Tuning a minibinder against a type I restriction-modification specificity domain

The target is a protein from an uncultured Sulfurovum species that contains a type I restriction-modification DNA specificity domain; the sequence used here may be just one domain of it. The site is a helical surface flanked by loops, with hydrophobic and charged side chains close together.

Target sequence: MKLGEIADVVKGAYLFEGGKAKKTYMYKELSMLALEPVAFLDERKVIVVDATQKVSASQLTRAGDVVVSLYSPMIACYVEKAQEGYVVPHYMSIIRVKSHLRLDSRFIVHFINSVRGRRILLKTSEDFSSSRPTTLPIRALKEVELLAGANNLMENT

The starting design is a 63-residue minibinder: MLTEEQKEDFKEYLEWLKKNRDRIKKSGYTVEGIIFSMLLFFKGILSEEEFEELKEIVKKHRN

Predicted structure:
């Protein structure tokens, strides 16, 4: 089964700070340092941003989300209940298991951070750049195949 | 039939859950509860043969 079939993949938000904007919206945004523990977020590494526009509610962290860096090294972290409501920046993505599915998203976190998972992600993105791409396209995340028989592709539904 | 690589991915995930048991408990979950939820999910998606393979992996990694 492909990741895009079981999860929504949400692109992180671009925030523009408002030097002269009359109305701003205060957010707590994840930084790259928040991902450094690997697998678990460090919420002490959020930054405060006074943005000129509201972000979509879908671009805020929710419990059970997977946040992944789109830059190399690609690090995935699980979002705990106490870590809801942070803005995910544009150089990260959210992998959000569809609400009717009982898949534990820690399976996705572990896979992305694993040697085999990283190799698959790099191979999937290979057509975009040189032998070592620096960013992971959102489309490549959706095409990642999780725990499913290789024969599923051959059977065609 | 699950591939050997897919089975190994799942085994490594189970070991990772056990290694992080205390952190997971702090989040309000149990390793056993997570594994049960994963079995319910995969029962709806995998073939009977694939699901039996998954159950055997869980049995061998219970302890």

All structures here are generated by a model, and the effects on binding are predicted from those structures rather than measured.

Two binder helices make most of the starting interface. On helix 1, D9 forms a salt bridge with target R116, Y13 and W16 lie against target R106 and H110, and R23 pairs with target E80. Y29, in the connecting loop, also rests on target R106. Helix 2 sets I34, M38, F41, F42 and I45 along a surface running from target D104 and R106 to L101, L103, L147 and M1. This design is the first lead, and each variant is made from the current lead and compared with it. Mutations always refer to the binder.

The first variant, M38K, is strongly disfavored by the calculation. M38 on helix 2 lies against target L103, D104 and F107, and with lysine there the model finds no reliable placement for the binder. Although D104 offers an opposite charge, the likely problem is burying an ammonium group beside a leucine and a phenylalanine.

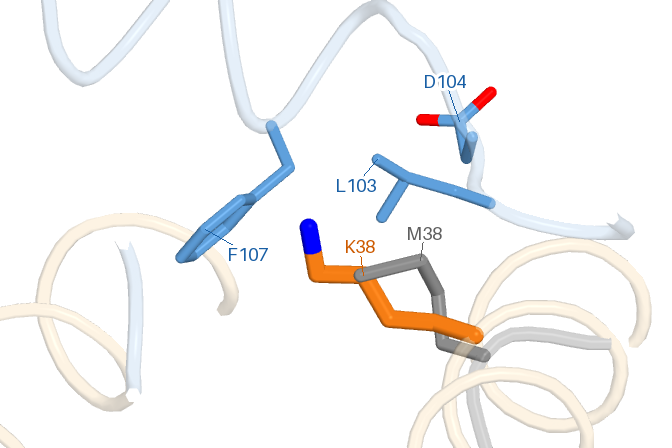
M38K, laid onto the earlier pose beside target L103, D104 and F107, with the old side chain gray, the new one orange and target residues blue. In every panel, a dashed line is a polar contact in that particular model; the text follows the consensus of the predictions, so the two can differ.

With I45V, predicted affinity rises. This helix 2 isoleucine touches only target M1, whereas valine touches both M1 and M154. Valine is still hydrophobic and beta-branched but has one carbon fewer, which may let this end of the helix settle more comfortably. I45V is carried forward.

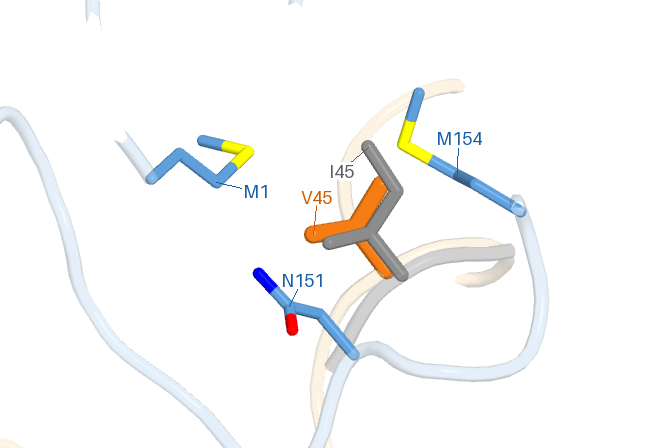
I45V with target M1, N151 and M154.

S27R is predicted to impair binding severely. Serine, near the end of helix 1, hydrogen bonds to target E80, and arginine replaces that bond with a salt bridge. Elsewhere, binder E5 gains a salt bridge to target R116 and binder D9 loses contact with target F111. These contacts do not explain so large a loss, though a second arginine might crowd binder R23, which already pairs with E80.

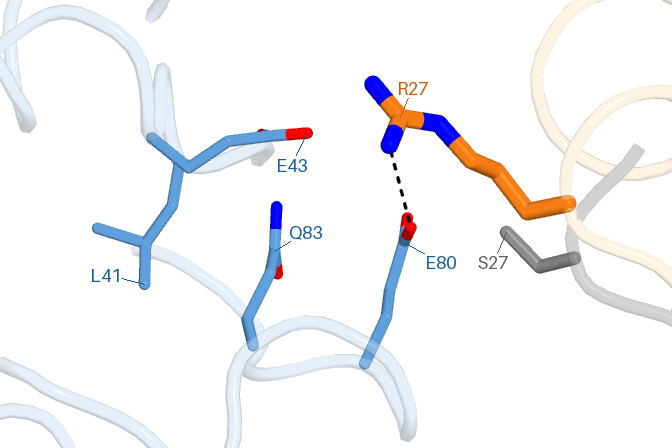
S27R with target L41, E43, E80 and Q83.

Predicted affinity is lower for I34Q. The isoleucine on helix 2 covers target D104 and R106; glutamine hydrogen bonds to D104 but no longer reaches R106. Several other contacts rearrange, and binder Y13 loses its own hydrogen bond to D104. Exchanging one hydrogen bond partner for another probably does not repay the lost nonpolar packing.

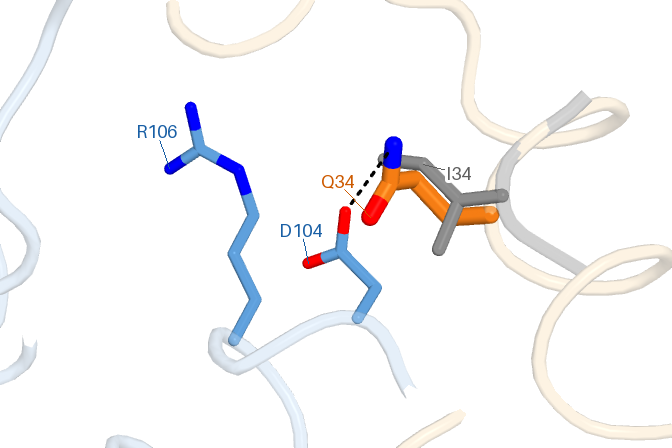
I34Q beside target D104 and R106.

M38W is computed to be highly unfavorable. As with lysine, no trustworthy binding pose emerges. Tryptophan is hydrophobic, but its rigid double ring may not fit where flexible methionine meets target L103, D104 and F107. Together the two variants suggest that both size and polarity matter here.

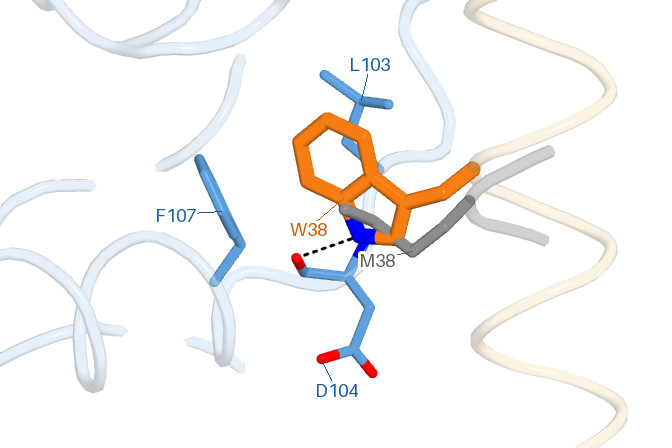
M38W with target L103, D104 and F107.

The loop mutation Y29D is favored by the calculation. Tyrosine simply leans on target R106, while aspartate forms a salt bridge with it. Binder S27 also moves its hydrogen bond from target E80 to R106. An arginine offers both a nonpolar stem and a charged tip, and this loop position seems better used for meeting the charge. The current lead now carries Y29D/I45V.

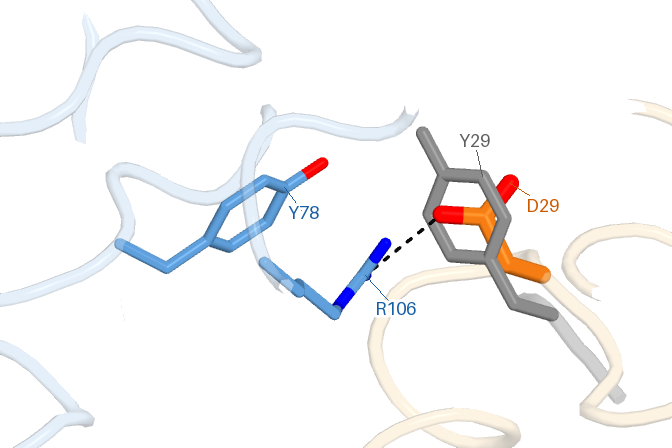
Y29D with target Y78 and R106.

Predicted affinity falls with F41V. The phenylalanine on helix 2 spans target M1, L101, R102 and L103, but valine keeps only R102 and L103. It appears too short to cover this largely hydrophobic patch.

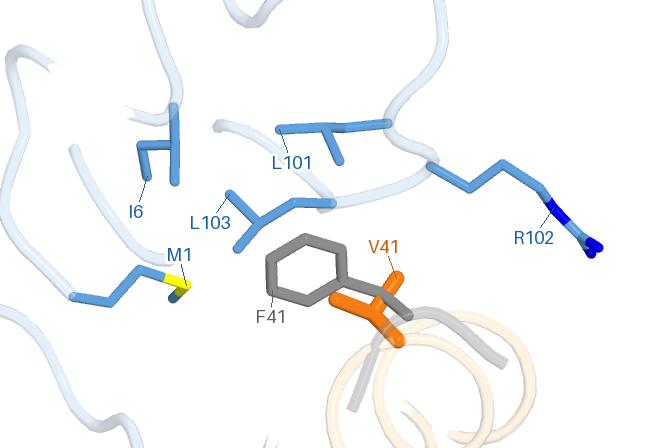
F41V with target M1, I6, L101, R102 and L103.

The combination E5D/F41V/F42Y is disfavored by the calculation. Aspartate at position 5 preserves the salt bridge to target R116, and V41 again gives up target M1 and L101. At position 42, tyrosine keeps target L147 and trades F107 for M1. Since F41V is unfavorable alone, it is a plausible cause; the other two mutations do not rescue it, and their separate effects are unknown.

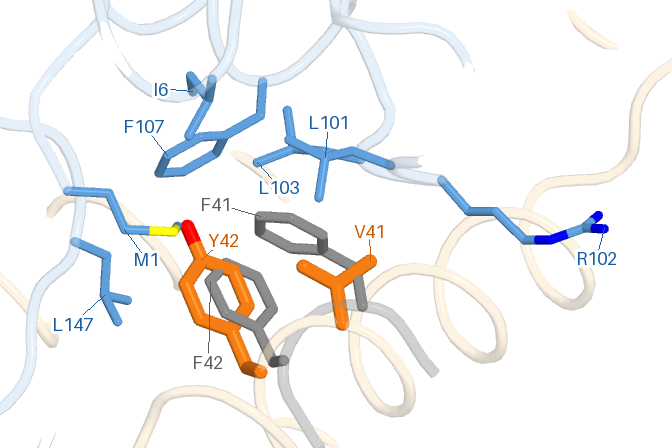
F41V and F42Y among target M1, I6, L101, R102, L103, F107 and L147.

E5I leaves predicted affinity about the same. Isoleucine, near the start of helix 1, still lies against target R116 but cannot form the glutamate's salt bridge. That bridge seems to contribute little, as is common for ion pairs exposed to water. The current lead keeps E5.

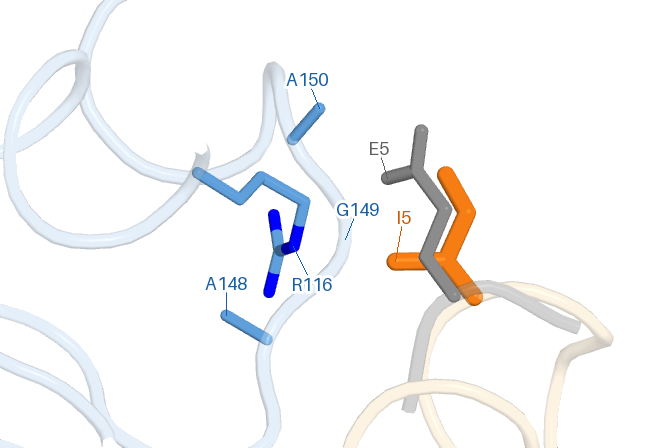
E5I with target R116, A148, G149 and A150.

For F41N, predicted affinity is far lower. Like valine, asparagine retains target R102 and L103 and loses M1 and L101, yet the penalty is greater. A reasonable inference is that it adds the cost of placing a polar amide on a hydrophobic surface to the cost of being short.

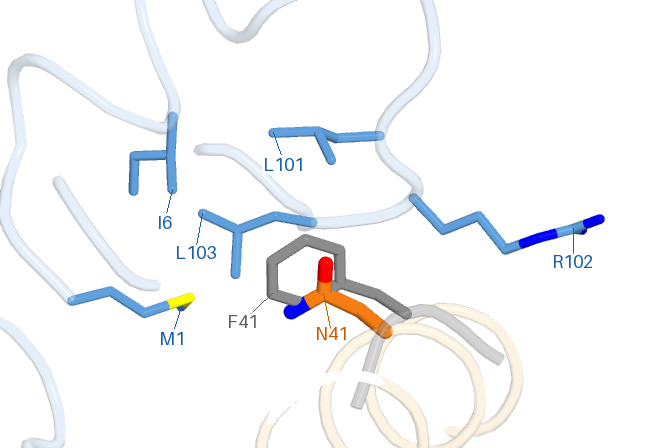
F41N with target M1, I6, L101, R102 and L103.

S27N is predicted to improve binding. Serine in the current lead touches target E80 and hydrogen bonds to R106. Asparagine stays against E80 and instead makes hydrogen bonds with target K81, involving the backbone of each residue. A compact amide seems to suit this target loop much better than the long arginine tried earlier. S27N joins the current lead.

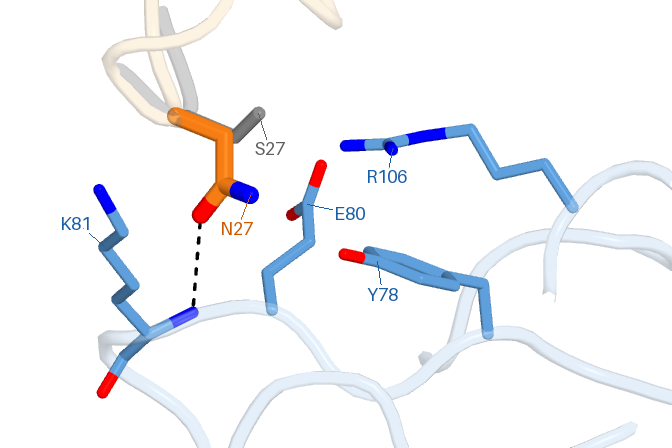
S27N with target Y78, E80, K81 and R106.

The helix 1 variant Q6E/D9L/N20E is computed to be favorable. E6 stays against target L147, keeps the glutamine's hydrogen bond to the A148 backbone and adds a salt bridge to R116. L9 gives up the aspartate's bridge to R116 and settles against target H110 and F111, with its backbone hydrogen bonded to H110. E20 touches target F40, as asparagine did. In addition, binder E5 now pairs with target R119. The gain may come from position 6 taking over the arginine while position 9 covers aromatic surface, but no variant separates the three mutations. All three are carried forward.

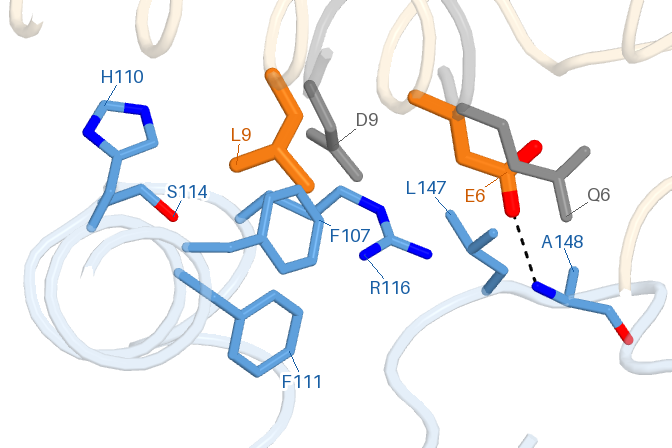
Q6E and D9L with target F107, H110, F111, S114, R116, L147 and A148.

With E5R/E6I/R23M, predicted affinity falls steeply. These mutations remove three salt bridges, to target R119, R116 and E80 respectively, and the binder adopts a different pose. R5 hydrogen bonds to target N156, I6 only grazes target N156 and T157, and M23 finds no consistent partner. The charges at the two ends of helix 1 may jointly hold it in register, though the loss cannot be assigned to any one of them.

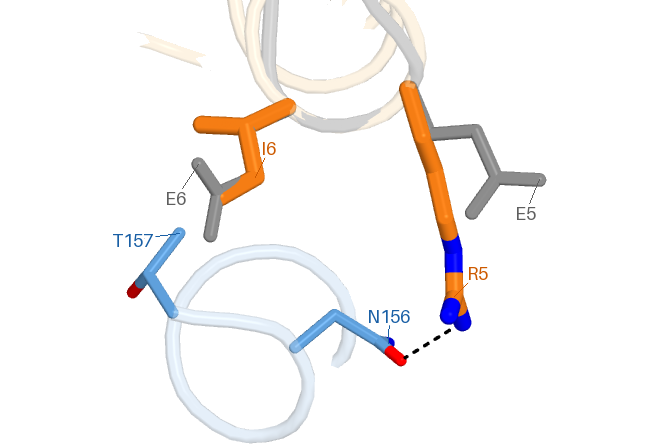
E5R and E6I near target N156 and T157, with the old binder laid onto the new pose.

W16F/E20M/R23L is also strongly disfavored by the calculation. In the current lead, W16 spreads across target A39, F40, R106 and H110, E20 and R23 both touch F40, and R23 pairs with E80. None of the three replacements maintains contact with the target, and binder E6 loses its bridge to target R116. Hydrophobic side chains are apparently no substitute for the size and charge of the original set.

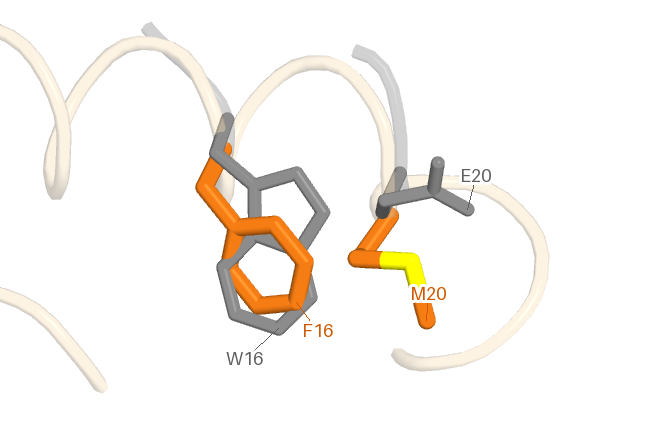
W16F and E20M, with the old binder laid onto the new pose and no target residue near enough to draw.

Predicted affinity is essentially unchanged by E12D. Both glutamate and aspartate at this helix 1 position merely brush target H110, so shortening the side chain probably costs little. The contacts of binder L9 with target H110 and binder W16 with target A39 loosen without a clear penalty. E12 stays.

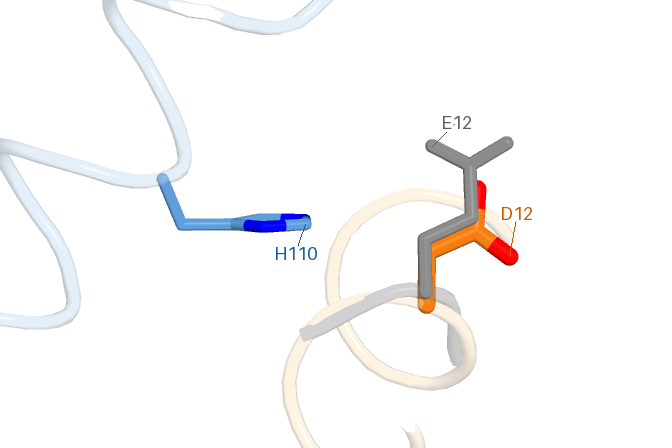
E12D beside target H110.

F41K is predicted to impair binding greatly. In the current lead the ring sits among target M1, I6, L101 and L103, and lysine retains only L103. The salt bridge from binder E6 to target R116 also disappears. Lysine has length, but a narrow chain with a charged tip seems a poor match for this patch. All three substitutions at position 41 point to a need for broad nonpolar surface.

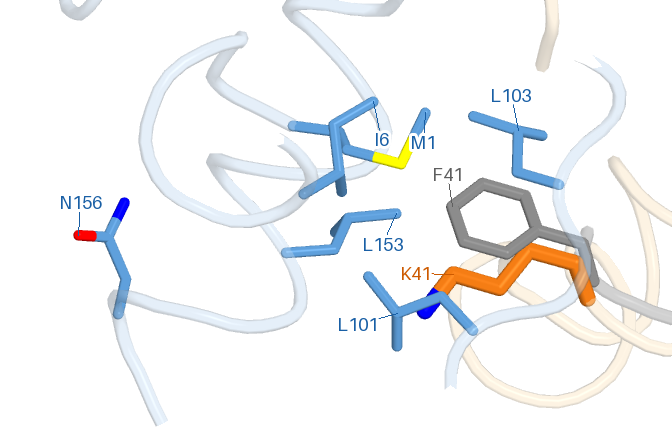
F41K with target M1, I6, L101, L103, L153 and N156.

Y13H/W16Y/N27H gives much lower predicted affinity. H13 still touches target R106 and F107 but loses the tyrosine's hydrogen bonds and its contact with H110. Y16 only skims target A39 and H110, leaving F40 and R106. H27 keeps a hydrogen bond to the target K81 backbone and adds one to Y78, while the pose as a whole shifts. Shrinking two central aromatic residues may outweigh the new contacts at position 27, but the mutations are not tested separately.

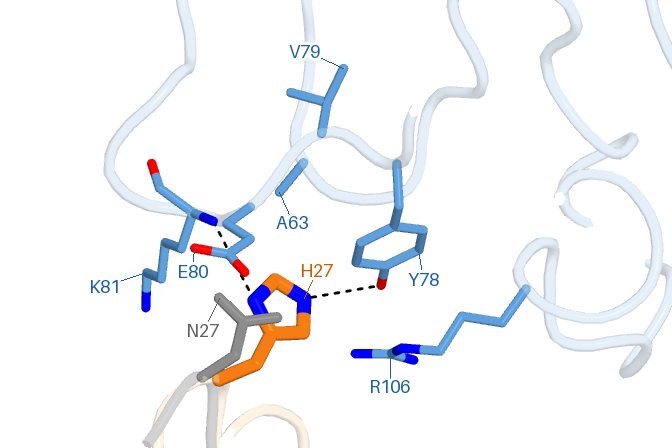
N27H with target A63, Y78, V79, E80, K81 and R106.

The best design overall is therefore Q6E/D9L/N20E/S27N/Y29D/I45V. Its predicted affinity is far higher than that of the starting design, and its interface is modelled with confidence.

Final sequence: MLTEEEKELFKEYLEWLKKERDRIKKNGDTVEGIIFSMLLFFKGVLSEEEFEELKEIVKKHRN

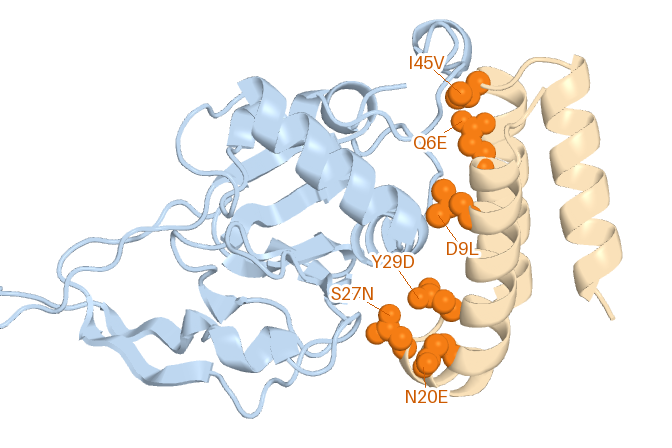
The final complex, with the target pale blue, the binder pale orange and side chains that differ from the start as orange spheres.

Against this target, the predictions favor a hydrophobic and aromatic center. On helix 1, Y13 and W16 cover target R106, F107, H110 and F40, supported by L9 against target F111 and F10 against target F107 and L147. The evidence for positions 9, 13 and 16 comes from combined mutations, and F10 is untested. On helix 2, the calculation prefers phenylalanine at 41 for the patch of target M1, I6, L101 and L103, isoleucine over glutamine at 34, and a small hydrophobic valine at 45. It also prefers methionine at 38 to lysine or tryptophan, although M38 is not among the final modelled contacts.

Around that center, the predictions favor well-placed polar groups: binder D29 for target R106 and binder N27 for target K81, each supported by a single mutation, and, less directly, binder E6 for target R116 and binder R23 for target E80. Positions 5 and 12 tolerate the single mutations tried. What the predictions advise avoiding is a small, polar or charged residue at 41, charge or great bulk at 38, arginine at 27, and combinations that shrink the aromatic residues of helix 1 or strip away its salt bridges.